# Redesigning a Minibinder Against a DUF1801 Domain Protein, One Change at a Time

The surface covered by this binder is formed by strands and loops of the target. Aromatic and other nonpolar side chains lie close to lysines, an arginine and glutamines, so a binder meets both greasy and charged ground. The target is a DUF1801 domain-containing protein from Persicobacter, and the sequence shown may be only one domain of it. The binder is a 63-residue minibinder.

Structures and outcomes here were computed, not measured: each effect rests on how a structure prediction model scored the interface.

Target sequence: MGSVHVDHWIAQRPAPQRQMFEELRYLIKSQSSDISEKISWSIPFFYFNGPLCYLKPDAEGGIAVSFMKGYLMDQTEFPLLEQQGRKQVRSILLQSVEEIASSNLEIYLQVAMSINAEK

Starting binder sequence: SKLEELRRRFREAVRKESLIDLAELGEAIQREMAIASGELRRKLQELYDAASRAFQEIDRRNQ

The predicted pose of the binder on its target:
């Protein structure tokens, strides 16, 4: 799936969010060369042996990183995950590039990838 | 038919409120639309749009 569509999507974001989307996109894709990206339903989705996660603007100006199978990630070990009334998906809400750096998101991504790989 | 199979998957995904199943269904519908034309493509597009609305509705719930 073409990264050109994700490029264009990010370029259309409000300026304060663009850097965060670019940083998150880079961080996610850097976990494995097998991760693919595309725009589905007007938001960026990332795939690793199936749907892995998606990025969505938050109403308060931040970004949610939403793990498709977040329900399988123990909240005691992954305390940034928020359910928000959903059965399967869990999200990390990030308000700044600094929060991305301090979130240990890489560990969340690696576990989510391990869960997808076990299928 | 493939369209009826995809419609069945849609109904089940909605019944289960499964965002995972809806995401996988969206990919399957797009693959079929890439090789379809005419009335079939229009029906696949309608199903894709329905899946999109269901995903967004379920994803926005704060329960």
């Amino acid at each position: 799936m073409g990264s050109v569509h994700v490029d264009h999507w990010i370029a259309q974001r409000p300026a304060p969010q663009r850097q965060m989307f670019e940083e998150l996109r880079y961080l996610i894709k850097s976990q494995s060369s097998d991760i693919s990206e595309k725009i589905s339903w007007s938001i960026p989705f990332f795939y690793f042996n199936g749907p892995l996660c998606y990025l969505k603007p938050d109403a308060e100006g931040g970004i949610a990183v939403s793990f498709m199978k977040g329900y399988l990630m123990d909240q005691t070990e992954f305390p940034l995950l928020e359910q928000q009334g959903r059965k399967q998906v869990r999200s990390i809400l990030l308000q700044s590039v600094e929060e991305i750096a301090s979130s240990n998101l890489e560990i969340y991504l690696q576990v989510a990838m391990s869960i997808n790989a076990e299928k | 038919s493939k369209l009826e199979e995809l419609r069945r998957r849609f109904r089940e995904a909605v019944r289960k409120e499964s965002l995972i199943d809806l995401a996988e269904l969206g990919e399957a519908i797009q693959r079929e639309m890439a090789i379809a034309s005419g009335e079939l493509r229009r029906k696949l597009q309608e199903l894709y749009d329905a899946a999109s609305r269901a995903f967004q509705e379920i994803d926005r719930r704060n329960q």

In the starting model, binder helices 2 and 3 covered target Trp41, Phe45, Tyr47, Pro51 and Tyr54, while the loop leading into helix 2 met target Lys87 and Gln88. Each variant below was compared with the incumbent, the best design so far.

## 1. E27N

Glu27, in binder helix 2, packed on target Lys38 and Tyr47 and hydrogen-bonded to Tyr47. The change to asparagine was expected to reduce affinity, so the incumbent stayed. Asn27 hydrogen-bonded to Lys38 but lost Tyr47, probably because its side chain is shorter. Several hydrogen bonds from binder residues 18 to 20 to target Gln88 also disappeared.

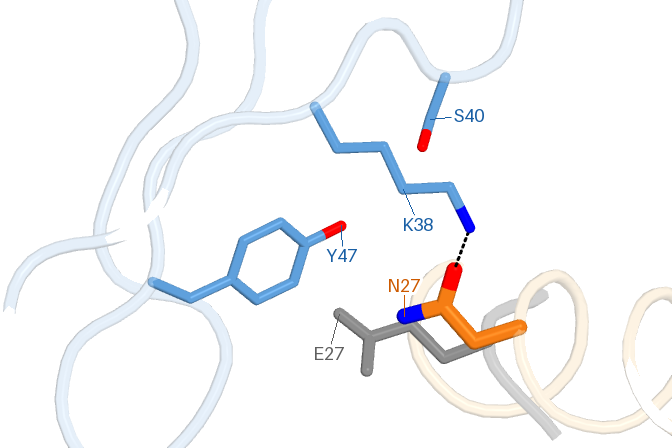
E27N, with the old side chain gray, the new one orange and target residues Lys38, Ser40 and Tyr47 blue. The close-ups each come from a single predicted structure, whose polar contacts are dashed; only those that persist from model to model count as bonds in the text.

## 2. R61M/Q63F

Arg61 and Gln63, in the binder's C-terminal loop, made only marginal contact with target Gln84. Together, the two changes were expected to enhance affinity, and this variant became the incumbent. Met61 packed on target Gln84, Arg86 and Ser91; Phe63 packed on Asp58, Ala64, Gln84 and Leu93. The likely reason is added nonpolar contact, though the pair does not show which change mattered more.

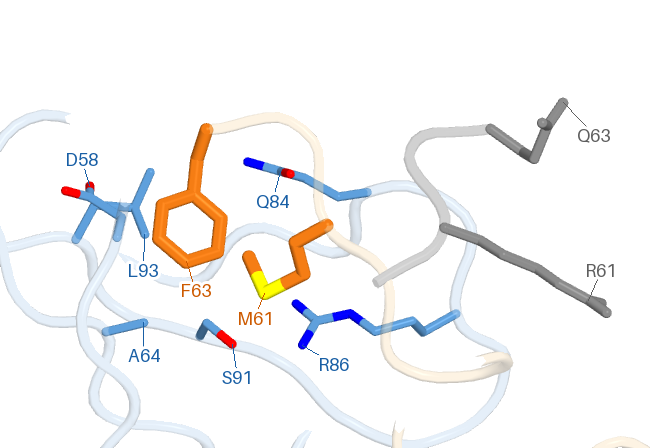
R61M and Q63F beside target residues Asp58, Ala64, Gln84, Arg86, Ser91 and Leu93.

## 3. Q56E/F63Q

Gln56, in helix 3, grazed target Trp41, while Phe63 had the packing just described. This variant was expected to leave affinity about unchanged, and the incumbent was kept. Glu56 made no steady contact, and Gln63 touched the target only lightly. The contacts do not explain why losing the phenylalanine cost so little; binder Asn62 did gain packing on target Gly85.

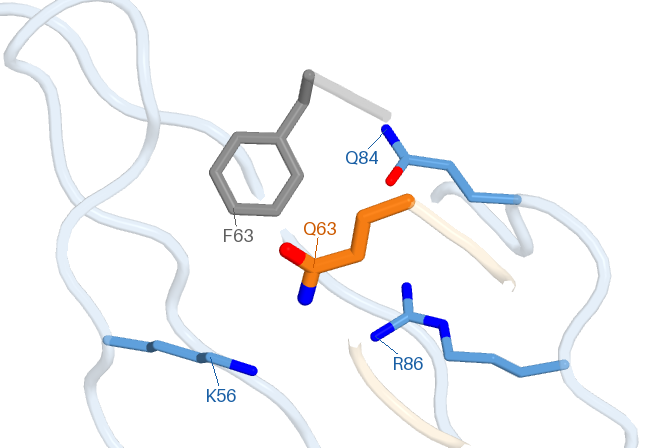
F63Q beside target residues Lys56, Gln84 and Arg86.

## 4. S18D/Y48F

Ser18, in the loop before helix 2, hydrogen-bonded to target Gln88. Tyr48, in helix 3, both packed on and hydrogen-bonded to target Trp41. With both changed, the variant was expected to reduce affinity and was set aside. Asp18 kept its hydrogen bond, and Phe48 kept its packing but not its hydrogen bond, since phenylalanine has no hydroxyl. That missing bond is a plausible cause, but the pair alone cannot prove it.

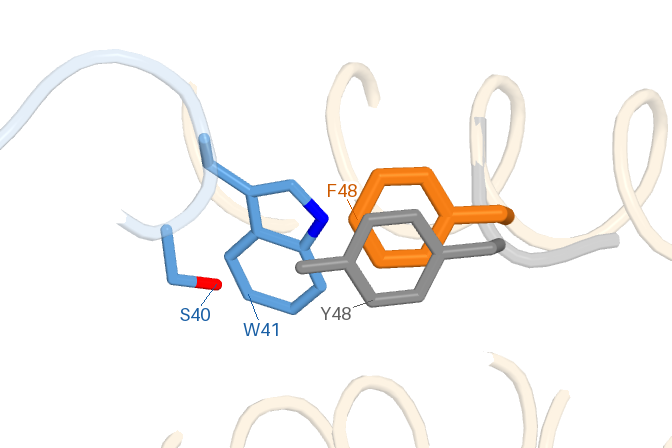
Y48F beside target residues Ser40 and Trp41.

## 5. A23G/F55D

Ala23, in helix 2, packed on target Pro51; Phe55, in helix 3, packed on Trp41, Phe45 and Tyr54. Changing both was expected to reduce affinity sharply, and the incumbent stood. Neither new residue could be placed with confidence. A charged aspartate is probably a poor replacement for a phenylalanine among aromatic rings, but the contribution of glycine remains unknown.

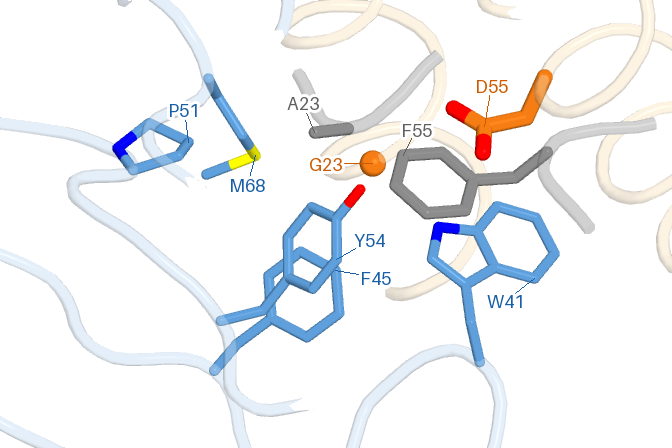
A23G and F55D beside target residues Trp41, Phe45, Pro51, Tyr54 and Met68.

## 6. K16E/N62Q

Lys16, at the end of helix 1, barely met target Lys87, and the backbone of Asn62, in the C-terminal loop, hydrogen-bonded to target Gln84. The double variant was expected to enhance affinity; both changes were carried forward in a new incumbent. The backbone of Glu16 now hydrogen-bonded to Lys87, and Gln62 packed on Gln84 and Arg86. Replacing a positive charge with a negative one near a lysine may have helped, but the two changes were not separated.

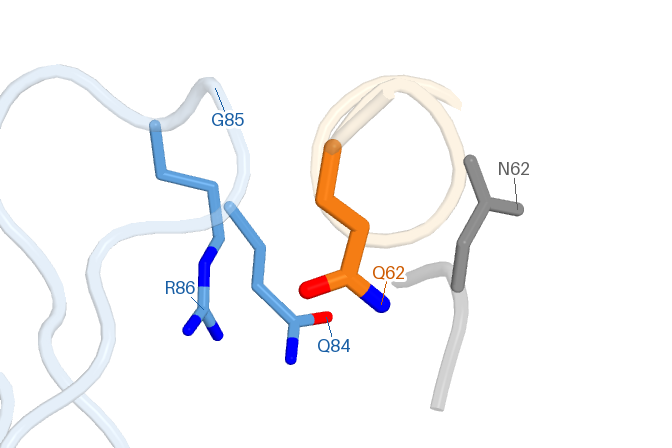
N62Q beside target residues Gln84, Gly85 and Arg86.

## 7. E16D

Glu16 made a backbone hydrogen bond to target Lys87. Shortening it to aspartate was expected to make little difference to affinity, and the incumbent remained. The backbone hydrogen bond persisted, and so did the negative charge, which probably accounts for the tolerance.

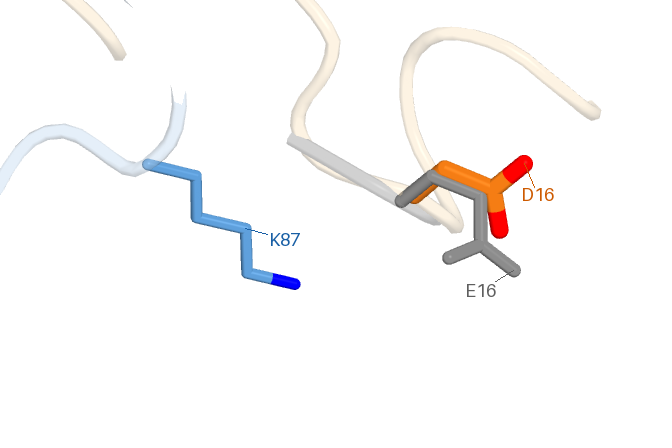
E16D beside target residue Lys87.

## 8. S18D/A51G

S18D returned with a new partner. Ser18 hydrogen-bonded to target Gln88, and Ala51, in helix 3, packed on Trp41. Affinity was expected to stay about the same, so neither change was adopted. Asp18 again held Gln88, while Gly51 only brushed Trp41. Binder Glu27 lost its polar contacts with Lys38 and Tyr47, but Ala23 gained packing on Phe45 and Met68, which may have compensated. Because S18D was tolerated here, suspicion for the drop in variant 4 shifts toward Y48F.

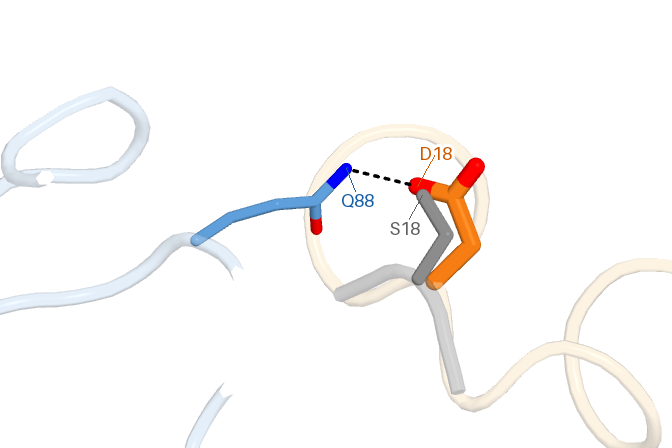
S18D beside target residue Gln88.

## 9. E16K/L19S

Glu16 held target Lys87 through its backbone. Leu19, at the start of helix 2, packed on Val89 and made a backbone hydrogen bond to Gln88. This combination was expected to reduce affinity, leaving the incumbent in place. Lys16 barely reached Lys87, and Ser19 kept the backbone bond but lost Val89. Restored like charges and a lost nonpolar contact could each have contributed.

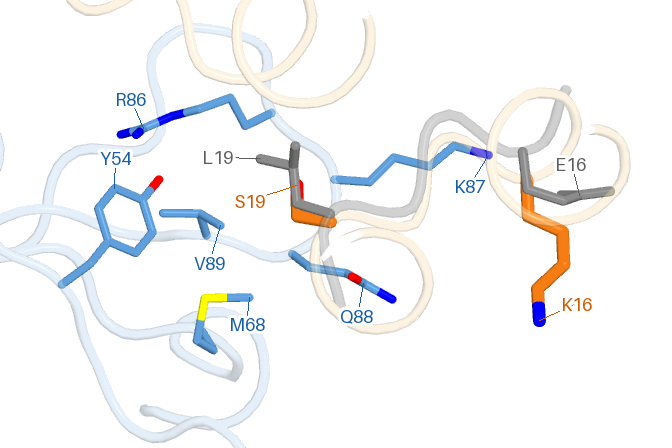
E16K and L19S beside target residues Tyr54, Met68, Arg86, Lys87, Gln88 and Val89.

## 10. A23S/G26A

Ala23 packed on target Pro51, and Gly26, also in helix 2, lightly touched Trp41. The two changes were expected to reduce affinity and were not kept. Ser23 made only slight contact with its surroundings. Ala26 packed on Trp41, but binder Ala51 lost its own packing there. Serine's polarity probably suits this nonpolar pocket poorly, although G26A may share the blame.

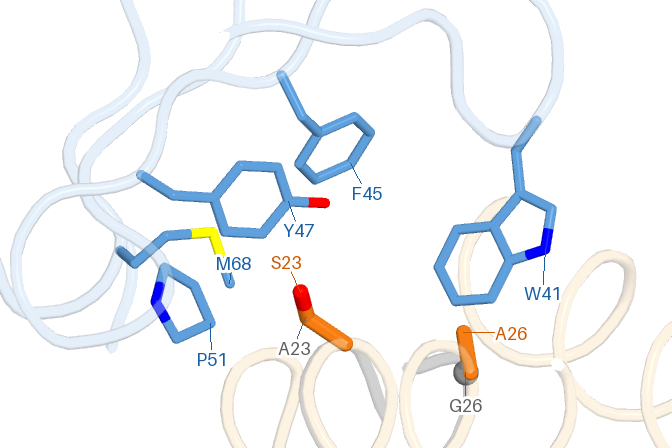
A23S and G26A beside target residues Trp41, Phe45, Tyr47, Pro51 and Met68.

## 11. L19W/Y48F

Leu19 packed on target Val89 and held Gln88 through its backbone; Tyr48 packed on and hydrogen-bonded to Trp41. Changing both was expected to reduce affinity sharply, and the incumbent was retained. Trp19 kept the earlier contacts and added Arg86, while Phe48 again lost the hydrogen bond to Trp41. That loss fits variant 4, but the contacts do not explain the size of this drop.

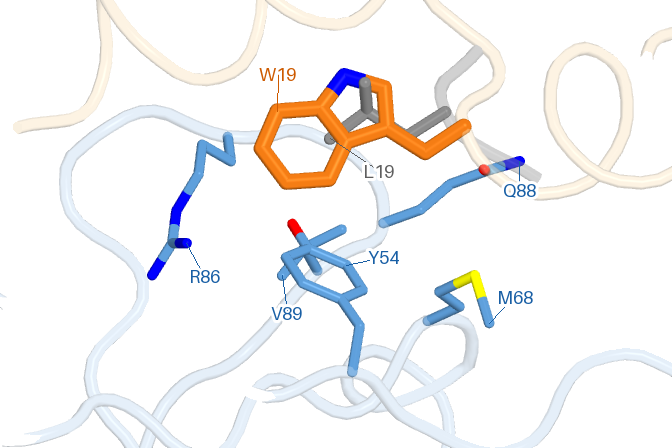
L19W beside target residues Tyr54, Met68, Arg86, Gln88 and Val89.

## 12. E24I

Glu24, in helix 2, packed on target Pro51 and formed a salt bridge with Lys119, the target's last residue. Isoleucine was expected to leave affinity essentially as it was, and the incumbent did not change. Ile24 still packed on Pro51 but had no charge to pair with Lys119, suggesting that the salt bridge added little to the prediction.

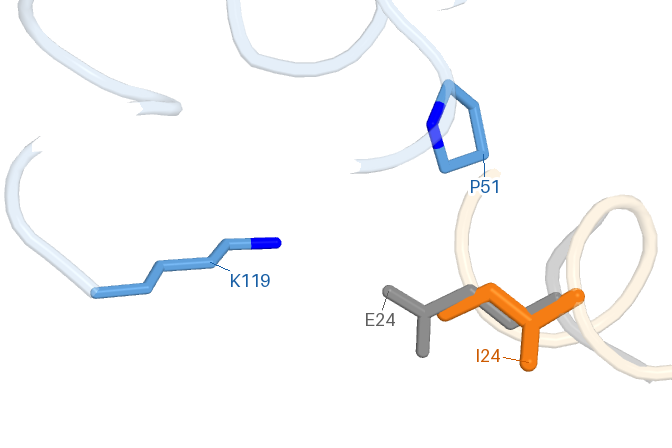
E24I beside target residues Pro51 and Lys119.

## 13. E17S/I20E

Glu17, in the loop before helix 2, packed on target Lys87. Ile20, in helix 2, packed on Met68, Lys69 and Gln88, with a backbone hydrogen bond to Gln88. The variant was expected to reduce affinity greatly, and the incumbent held. The binder's pose shifted. Glu20 formed salt bridges with Lys69 and Lys119, yet these did not make up for what was lost, perhaps because a charge replaced nonpolar packing. E17S may also have contributed.

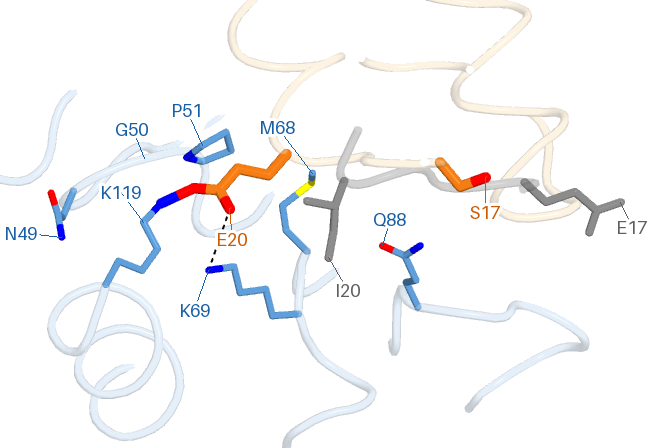
E17S and I20E beside target residues Asn49, Gly50, Pro51, Met68, Lys69, Gln88 and Lys119.

## 14. E27Q

Glu27 formed a salt bridge with target Lys38, and it hydrogen-bonded to and packed on Tyr47. Glutamine was expected to have almost no effect on affinity, so glutamate stayed in the incumbent. Gln27 kept only the packing on Tyr47. Being longer than the asparagine of variant 1, it could still reach that ring, which may be what matters here.

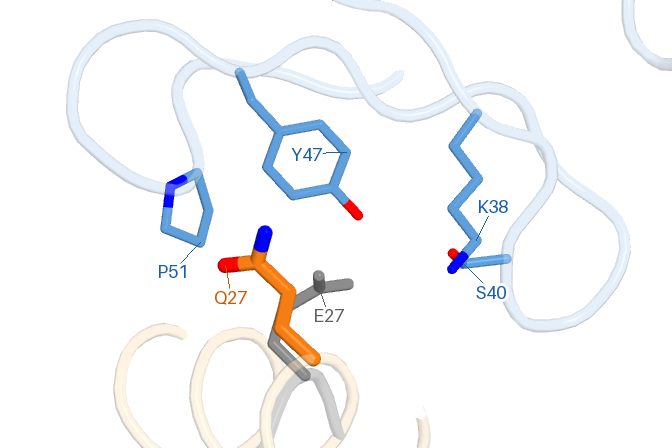
E27Q beside target residues Lys38, Ser40, Tyr47 and Pro51.

## 15. I20S/F55I

Ile20 packed on target Met68, Lys69 and Gln88, and Phe55 on Trp41, Phe45 and Tyr54. Replacing both was expected to reduce affinity, and neither change was carried forward. Ser20 kept only Lys69, and Ile55 only Trp41. The loss of nonpolar and aromatic packing is the likely reason, with the share of each change unresolved.

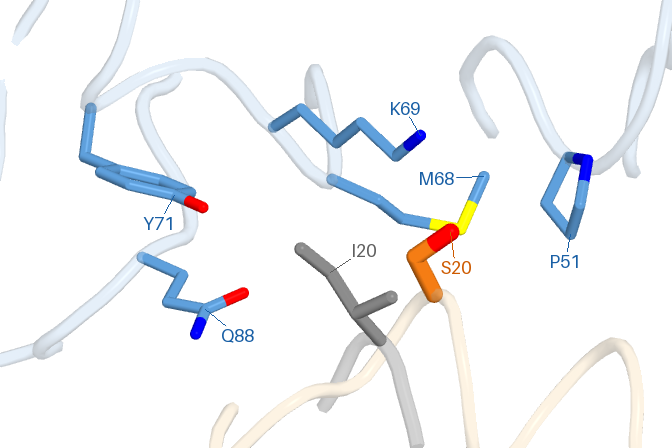
I20S beside target residues Pro51, Met68, Lys69, Tyr71 and Gln88.

## 16. A23V

Ala23 packed on target Pro51. Valine, tested alone, was expected to enhance affinity, and it entered the incumbent. Val23 packed on Phe45 and Met68 as well as Pro51, so the likely benefit was a larger nonpolar side chain in a nonpolar pocket.

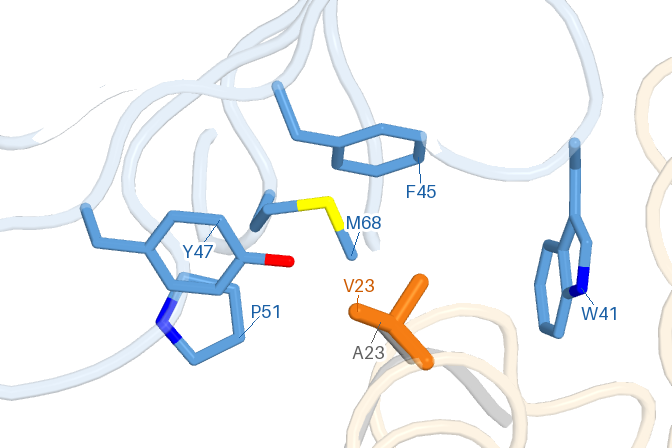
A23V beside target residues Trp41, Phe45, Tyr47, Pro51 and Met68.

## The final design

The last incumbent was the best design overall, with R61M, Q63F, K16E, N62Q and A23V. It was expected to bind far more strongly than the starting design.

Final binder sequence: SKLEELRRRFREAVREESLIDLVELGEAIQREMAIASGELRRKLQELYDAASRAFQEIDRMQF

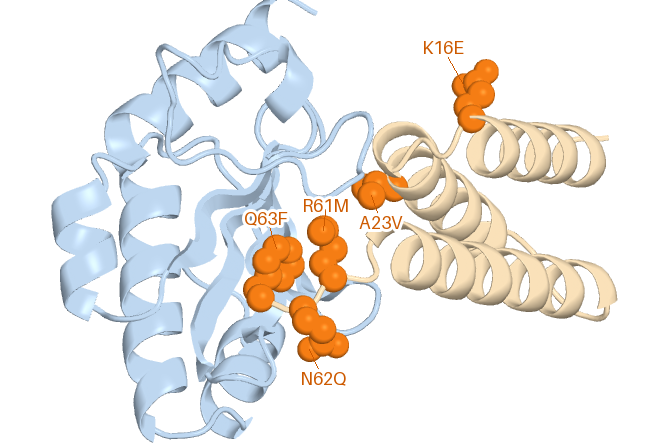
The whole final complex, with the target pale blue, the binder pale orange and the side chains that differ from the start shown as orange spheres.

## What this target wants from a binder

The predictions favored a nonpolar center. Position 23 gave the clearest lesson: valine improved on alanine against target Phe45, Pro51 and Met68, while serine and glycine appeared only in weaker pairs. Isoleucine at 20 and phenylalanine at 55 were also best left nonpolar and aromatic, respectively, though their replacements were always tested with other changes. Tyrosine at 48 seemed worth keeping for both its ring and its hydroxyl against Trp41, since both variants with Y48F fell. Leucine at 19 was favored over serine or tryptophan, again only in paired tests.

At the edges, position 27 favored a side chain long enough to reach Tyr47, whether glutamate or glutamine. Position 16 tolerated either acid near Lys87, and position 18 tolerated serine or aspartate facing Gln88. Position 24 accepted glutamate or isoleucine over Pro51. Asp59, never varied, met Tyr54, Lys56 and Arg86, so an acid there looks sensible but is untested. In the C-terminal loop, Met61 and Phe63 helped as a pair, but phenylalanine was not shown to be essential.

What the predictions advise against is placing charged or small polar side chains in the nonpolar center, or trusting a new salt bridge to repay lost packing.